# Mutating a helical minibinder against MraZ

A tryptophan, the only one in the target chain, sits on a strand of the transcriptional regulator MraZ from Algoriphagus. The surface around it combines strands, loops and helices, with both charged and hydrophobic side chains. This run set a 79-residue minibinder against that chain, which may represent one domain of the protein.

Target sequence: MFNSQYDCKLDPKGRLVLPAKIKAAIPEANGSALMLRMAEDKCLALYPMNEYKKLESQVRSLSINNAEQRKLQRSFFITSVEVELDSSGRLLIPKIYQSYGELEKEVVVVGMGSRIEIWNPDKYLQNIISDPADLSQLMEKYLS

Starting binder: NNDPDALVEVSPNQKFLMGAVLLWLDGVHARDPGNRRYRSLTRELRALYRKPSPIFTNREYRRMKRLVRRSVAAILAAQ

The predicted pose of the binder on its target:
């Protein structure tokens, strides 16, 4: 669960350098493009193109005759933007996405199998540790 | 090693734990703002959490462990 999290920084322009291990997990065939989305719990999600196409196919299959599903289709496409990794492994997070994620200088980057997540550090901790009994378990595990 | 000035590296998991404990301390302190124990624990642990380097002296490392243990106990007791 915690093996792929990294403390990272946004530069003043909103650029993020992906950790080397996370960049290495992106399929070579993907190229430099990733899809950035506003995800649940105020996190941002980055998808390799093949994973994004799976989500897009599911969204496109929703019925236009269902008002809730039409709303989801519009929201999905409006909250998605293509971003590009440069040769240094950096990408620009647009300002509206930074605002949504409440991102400041410090961010947490997490590899989650099919996607990469970018979090405000406090929001990330709240999402992971929702039960204080878990603190006791983590204490025993990490403080021997 | 008993040398208080020996250097010890705080692992990423230990830093994560400090952050999580601080978040919960802030919560319990907000519900009991006059509580000197929560104020003291939060202040001391946050100072260690905010160090720019994961390299602690052994004195700091032992204090971190003690503060984490005391803080978790205080958080659970407040439930």
């Amino acid at each position: 669960m915690f093996n792929s999290q990294y403390d990272c920084k946004l530069d003043p322009k909103g650029r993020l350098v992906l950790p080397a291990k996370i960049k290495a997990a992106i399929p070579e065939a993907n190229g430099s493009a990733l899809m950035l989305r506003m995800a649940e719990d105020k996190c941002l999600a980055l998808y390799p193109m093949n994973e994004y196409k799976k989500l897009e196919s599911q969204v496109r299959s929703l019925s236009i005759n269902n008002a809730e599903q039409r709303k989801l289709q519009r929201s999905f496409f409006i909250t998605s933007v293509e971003v590009e990794l440069d040769s240094s492994g950096r990408l620009l997070i647009p300002k509206i996405y930074q605002s949504y994620g409440e991102l400041e200088k410090e961010v947490v980057v997490v590899g989650m199998g099919s996607r990469i997540e970018i979090w405000n550090p406090d929001k990330y901790l709240q999402n992971i540790i929702s039960d204080p009994a878990d603190l006791s378990q983590l204490m025993e595990k990490y403080l021997s | 090693n008993n040398d208080p000035d020996a250097l010890v590296e705080v692992s990423p998991n230990q830093k994560f734990l400090m952050g999580a404990v601080l978040l919960w301390l802030d919560g319990v302190h907000a519900r009991d703002p006059g509580n000197r124990r929560y104020r003291s624990l939060t202040r001391e642990l946050r100072a260690l959490y905010r160090k720019p380097s994961p390299i602690f002296t052994n004195r700091e490392y032992r204090r971190m462990k003690r503060l984490v243990r005391r803080s978790v106990a205080a958080i659970l007791a407040a439930q």

No experiments stand behind this account: both the structures and the binding outcomes were computed. In each round, a script mutated the best design so far, called the current lead, and the variant was compared with it. The starting design had no reliably modelled position on the target.

## Round 1: F16V

Put simply, F16V left the binder predicted to stick to the target about as well as before. The mutation replaced a large aromatic ring in the binder's first helix with a small, branched side chain. Neither version settled into a dependable pose, so there were no contacts to compare, and the tie said little about what this position needed. The starting design remained the current lead.

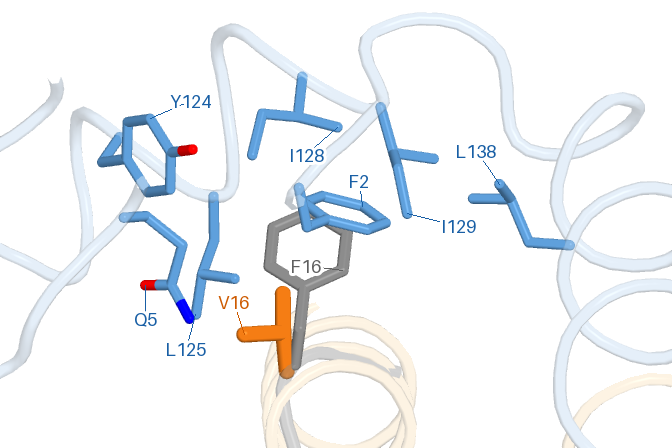
F16V near target Phe2, Leu125, Ile128 and Ile129, with the old side chain gray, the new one orange and target residues blue, as in all the close-ups. Each close-up shows one of several predicted models, with close polar atoms joined by dashes; the description keeps to bonds found in a majority of the models.

## Round 2: G19R

G19R seemed to help predicted binding, and by a clear margin. Glycine had offered no side chain at this point in the first helix. With arginine there, the binder took up a defined pose, in which Arg19 formed salt bridges with target Glu106 and Asp122 and lay against Pro121 and Leu125.

Arginine suits such a mixed patch because its hydrocarbon stem can rest on nonpolar groups while its positive tip reaches carboxylates. That pairing probably helped locate the binder, and replacing a flexible glycine may also have steadied the helix. G19R was carried forward.

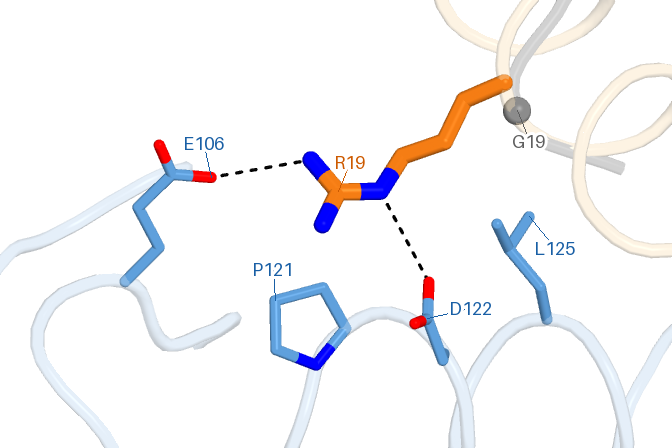
G19R with target Glu106, Pro121, Asp122 and Leu125.

## Round 3: V68E

With V68E, predicted affinity dropped far below that of the current lead. Val68, in the binder's third helix, had rested against target Met139 and Leu143, and the glutamate variant had no trustworthy pose. Methionine and leucine offer nothing to compensate a carboxylate for the water it loses on burial, which likely explains the result. Valine stayed.

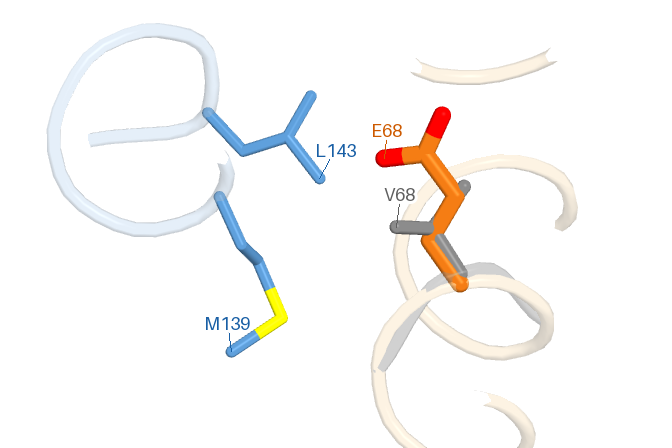
V68E laid onto the earlier design's pose, beside target Met139 and Leu143.

## Round 4: R19I and V68P

For the variant combining R19I and V68P, computed affinity fell steeply. The model could no longer place the binder with confidence. Isoleucine could not reproduce the salt bridges from binder Arg19 to target Glu106 and Asp122. Proline, which lacks a backbone amide hydrogen, may have distorted the third helix where Val68 had met target Met139 and Leu143. Either change could have been enough, so the loss could not be assigned to one of them. Both were discarded.

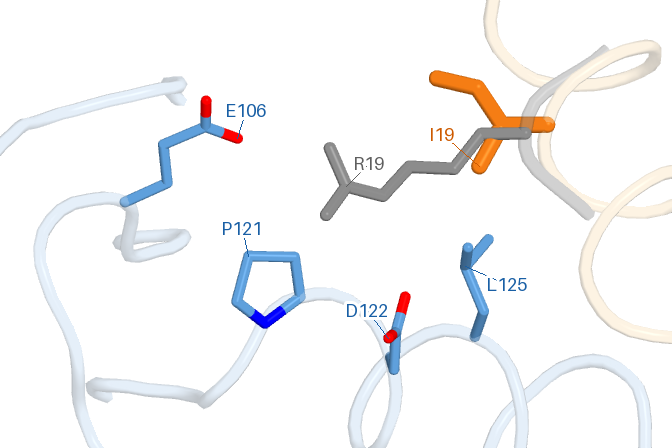
R19I laid onto the earlier design's pose, with target Glu106, Pro121, Asp122 and Leu125.

## Round 5: R19F

In short, R19F was predicted to make the binder hold on much less tightly. Here the arginine was replaced on its own, and the defined pose disappeared. Phenylalanine might in principle have covered target Pro121 and Leu125, but it had no charge to offer Glu106 and Asp122. Hydrophobic bulk was apparently no substitute for a long, positively charged side chain, and the current lead kept Arg19.

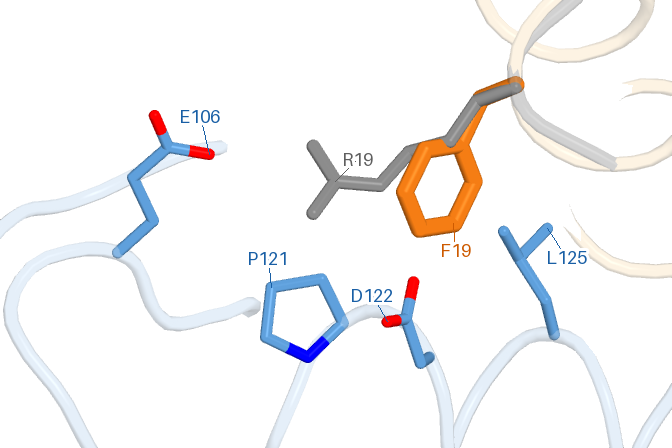
R19F laid onto the earlier design's pose, near target Glu106, Pro121, Asp122 and Leu125.

## Round 6: L23V

L23V seemed to matter little for predicted binding. Leu23, a turn beyond Arg19 on the binder's first helix, had touched target Asp122, Leu125 and Gln126. The shorter valine kept Asp122 and Gln126 but no longer reached Leu125.

Nearby, binder Trp24 gained a hydrogen bond to the backbone of target Ile129 and lost contact with Asp131, while Arg19 lost its salt bridge to Glu106. These gains and losses may have roughly cancelled. A smaller nonpolar residue was tolerated in this pose, but the current lead did not change.

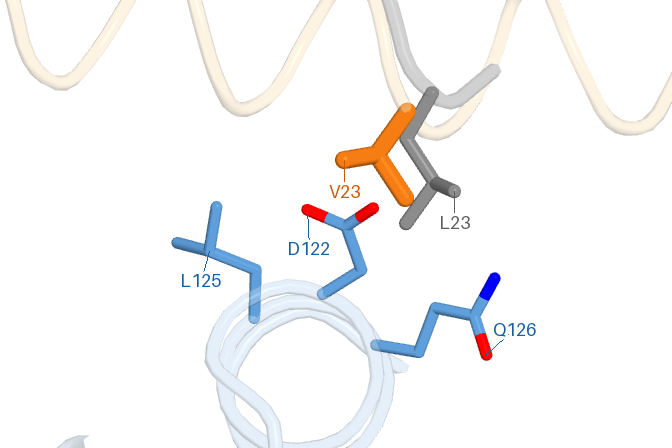
L23V beside target Asp122, Leu125 and Gln126.

## Round 7: V28A

V28A retained about the same modelled affinity as the current lead. This position lay farther along the binder's first helix, and neither valine nor alanine made a lasting contact with the target. Trimming a side chain outside the interface would be expected to do little, provided the fold tolerates it. The mutation was not kept.

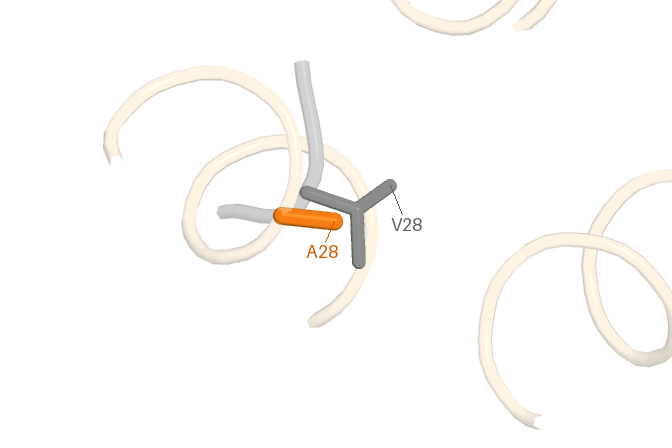
V28A, with no target residue close enough to be drawn.

## Round 8: F16M

For the F16M variant, predicted affinity rose sharply. In the current lead, binder Phe16 had lain against target Leu125, Ile128 and Ile129. Methionine kept Leu125, gave up the isoleucines and reached target Phe2. Binder Asn13 also came against Phe2, while binder Leu17 lost target Tyr142 and binder Met64 lost Leu143.

The improvement therefore did not come from simply adding contacts. Methionine is long, unbranched and flexible, and it may have fitted this hydrophobic surface more comfortably than a rigid ring. The variant, carrying G19R and F16M, became the current lead.

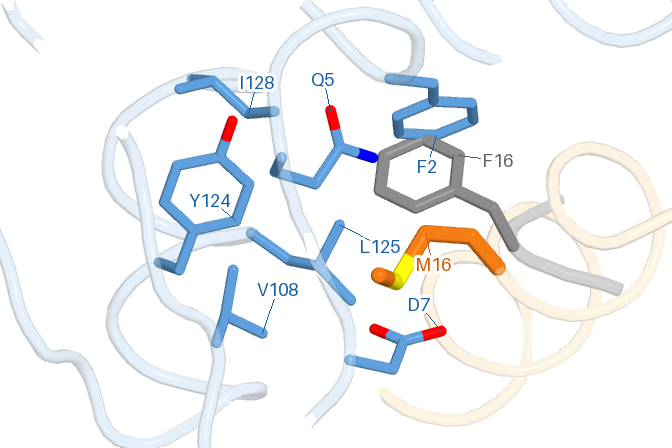
F16M among target residues including Phe2, Tyr124, Leu125 and Ile128.

## Round 9: N13S

Simply put, the binder with N13S was expected to grip the target much as before. Asn13, early in the binder's first helix, had touched target Phe2 and Tyr142 and formed a hydrogen bond to Asn3. Serine preserved the aromatic contacts but lost the hydrogen bond. That bond probably contributed little, as often happens when water can take the place of a polar partner. The current lead stood.

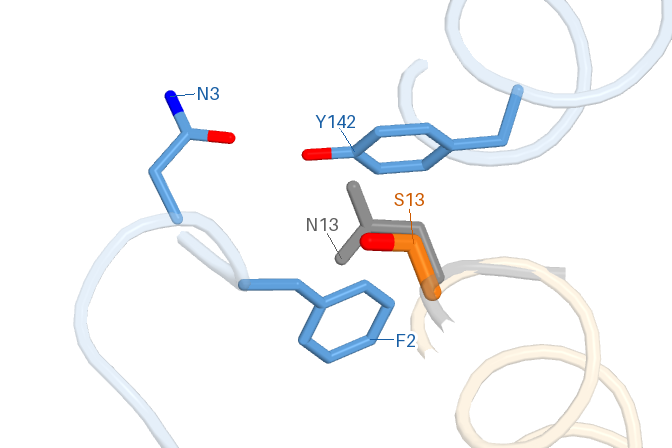
N13S with target Phe2, Asn3 and Tyr142.

## Round 10: M16V

M16V appeared to hurt predicted binding badly. Binder Met16 had packed against target Phe2 and Leu125, whereas valine only grazed Leu125. The effects spread along the helix: binder Arg19 lost its salt bridge to target Glu106 and its contact with Pro121, and binder Leu23 lost Gln126.

Valine was probably too short to fill the space, and it also favors helices less than methionine does. The same residue had made no difference in round 1, but that design had no defined interface to lose. Met16 was retained.

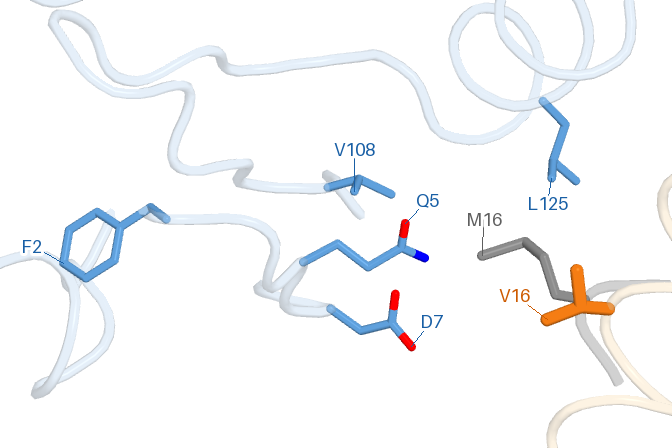
M16V near target Phe2, Gln5, Asp7, Val108 and Leu125.

## Round 11: R19F

R19F, now tried alongside Met16, left computed affinity greatly diminished relative to the current lead. Binder Arg19 had still been pairing with target Glu106 and Asp122 and lying against Pro121 and Leu125. With phenylalanine, the binder again had no reliable placement. The improvement at position 16 evidently could not make up for losing the arginine, and the mutation was dropped.

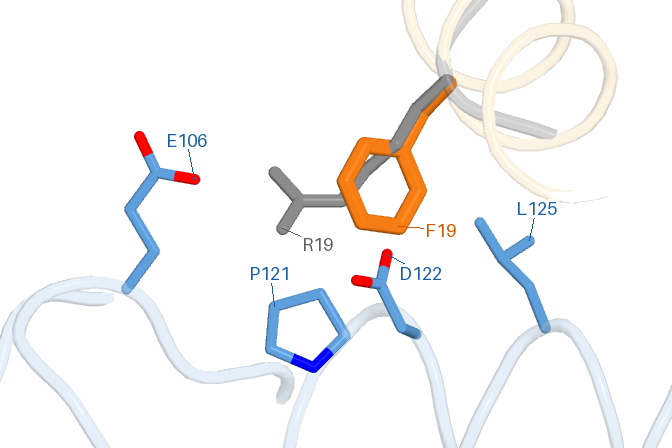
R19F laid onto the earlier design's pose, beside target Glu106, Pro121, Asp122 and Leu125.

## Round 12: N13D and A20S

With N13D and A20S together, predicted affinity rose clearly. The binder also shifted on the target. Binder Ala20 had touched target Leu125, whereas Ser20 lay against Ile129 and formed a hydrogen bond to its backbone. Binder Asp13 kept the contact with target Tyr142 but lost those that asparagine had made with Phe2 and Asn3.

Other residues of the first helix changed partners. Met16 left target Phe2 and Leu125 for Asn127 and Tyr142, Lys15 gained a contact with Glu40, and Leu17 lost Leu138.

Serine is small enough to approach a loop closely and satisfy an exposed backbone group, while aspartate near the start of a helix can stabilize it. Either effect might have contributed, but neither mutation was tested alone. Both were carried forward.

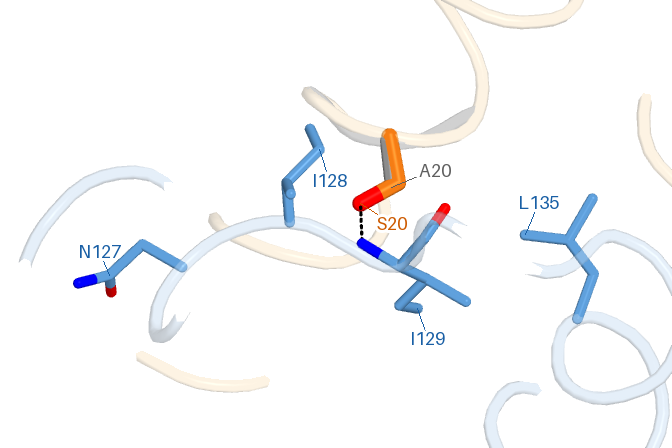
A20S, with the old binder laid onto the new pose, near target Asn127, Ile128, Ile129 and Leu135.

## Round 13: Q14R

Put plainly, Q14R left the predicted hold on the target about the same. Binder Gln14 had packed against target Tyr142 and formed a hydrogen bond to its backbone. Arginine did both and also reached Leu143. Elsewhere, binder Tyr49, Pro52 and Pro54 gained contacts with target Arg115, Phe76 and Leu72, respectively, while binder Met64 lost Leu143.

Both side chains are long and can donate hydrogen bonds, which may explain why they were interchangeable. The added contacts brought no clear benefit, so Gln14 stayed.

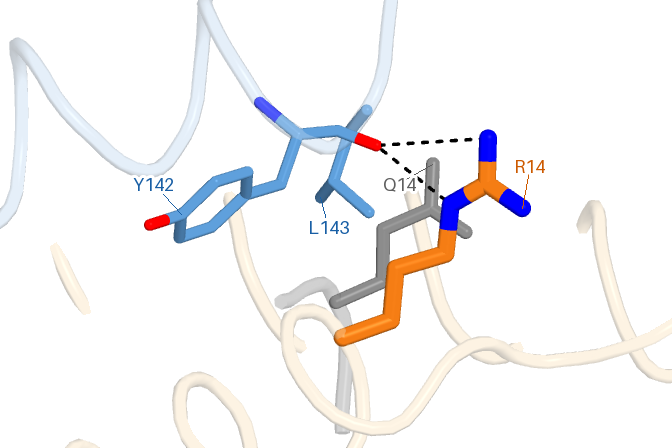
Q14R beside target Tyr142 and Leu143.

## Round 14: R50Q

R50Q looked clearly helpful to predicted binding. Arg50, in the binder's second helix, had formed a hydrogen bond to target Ser114 while lying against Arg115. Glutamine kept the Arg115 contact and bonded to the backbone of Met112 instead. Binder Arg19 lost its own contact with Met112.

A plausible reading is that the neutral amide relieved repulsion between neighboring positive charges while still providing a hydrogen bond to this part of the target. R50Q joined the current lead.

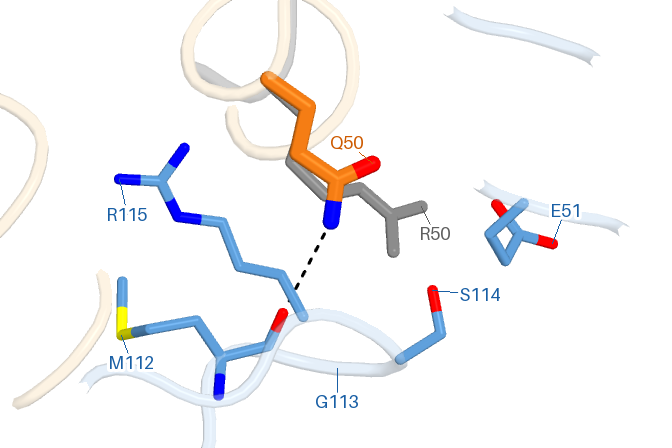
R50Q with target Glu51, Met112, Gly113, Ser114 and Arg115.

## Round 15: L23E

L23E sent modelled affinity far below that of the current lead. In the shifted pose, binder Leu23 sat against target Phe2, Met112 and Ile128, a more hydrophobic setting than it had occupied in round 6. The glutamate variant could not be placed reliably. Valine had earlier preserved the position's nonpolar character, whereas glutamate probably brought an unpaired charge into a greasy patch. Leucine was kept.

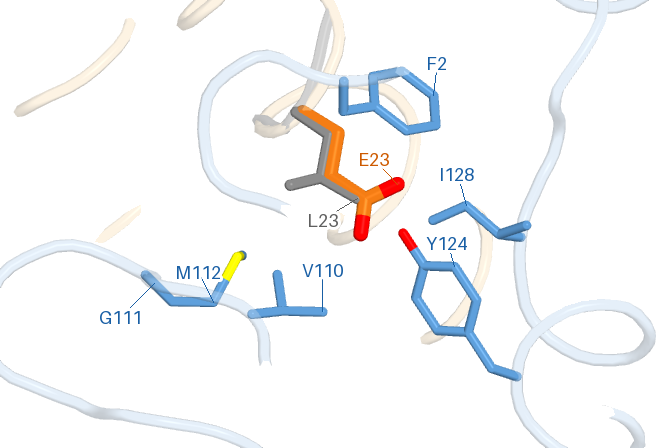
L23E laid onto the earlier design's pose, among target residues including Phe2, Met112 and Ile128.

## Round 16: R19G

For the R19G variant, predicted affinity fell a long way. By now, binder Arg19 had different partners: it formed salt bridges with target Asp41 and Glu117, lay against Trp119 and Ile128, and made a hydrogen bond to the backbone of Asn127. Restoring the original glycine removed the side chain behind these interactions, and no dependable pose remained.

In both poses, arginine had found acidic groups beside a nonpolar surface, which suggests why every replacement tried was predicted to bind worse. Arg19 stayed.

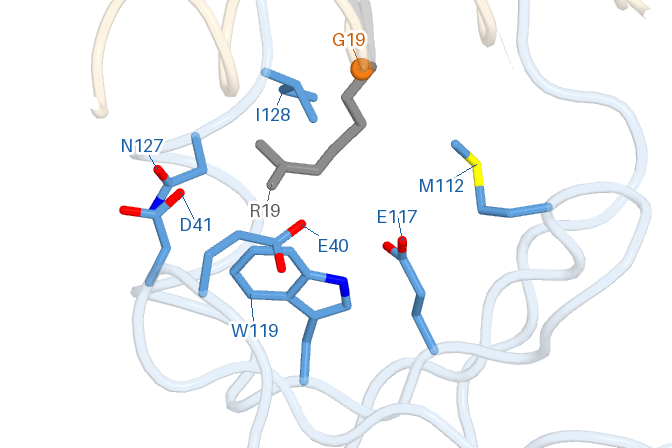
R19G among target residues including Asp41, Glu117, Trp119, Asn127 and Ile128.

## Round 17: K15Q and H29L

In short, K15Q and H29L together left the binder predicted to stick about as tightly as before. Binder Lys15 only brushed target Glu40, as did the glutamine replacing it, so there was apparently no firm charge pair to lose. At binder position 29, neither histidine nor leucine touched the target consistently. Both positions seemed peripheral, and neither mutation was kept.

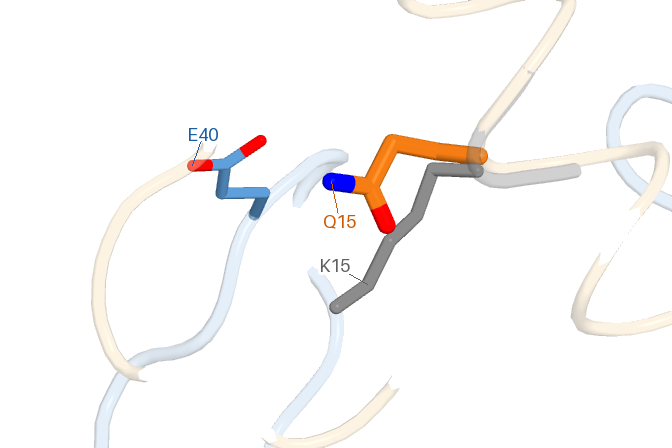
K15Q near target Glu40.

## The resulting design

The best design overall came from round 14 and carried N13D, F16M, G19R, A20S and R50Q. It had a confidently modelled interface and was predicted to bind far better than the starting design.

Final binder: NNDPDALVEVSPDQKMLMRSVLLWLDGVHARDPGNRRYRSLTRELRALYQKPSPIFTNREYRRMKRLVRRSVAAILAAQ

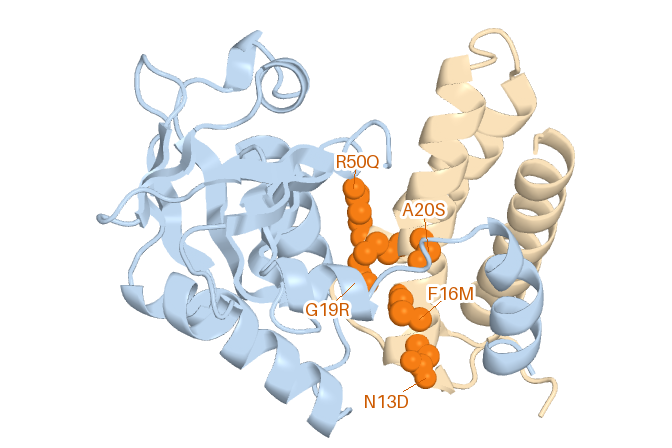
The final complex, with the target pale blue, the binder pale orange and the side chains that differ from the start shown as orange spheres.

## What this target wants from a binder

The predictions favor a first helix anchored by arginine at binder position 19, pairing with target Asp41 and Glu117 beside Trp119. At position 16 they favor a long, flexible, nonpolar side chain, with methionine finally meeting target Asn127, Ile128, Ile129 and Tyr142. Position 23 is best kept hydrophobic against target Phe2, Met112 and Ile128. Ser20 and Asp13 were favored as a pair, and binder Ser20 and Trp24 both bonded to the backbone of target Ile129.

On the second helix, the predictions favor neutral glutamine over arginine at position 50, next to target Arg115. On the third, they favor a nonpolar residue at position 68 against target Met139 and Leu143. Binder Leu17, Trp24, Met64, Val72 and Ile75 extended the hydrophobic contact along the target's C-terminal stretch, though they were never mutated.

Binder positions 14, 15, 28 and 29 tolerated the substitutions tried. The predictions argue against removing Arg19, shortening Met16 to valine, or placing a negative charge at position 23 or 68. Proline within the third helix is also suspect, although it was never tested alone.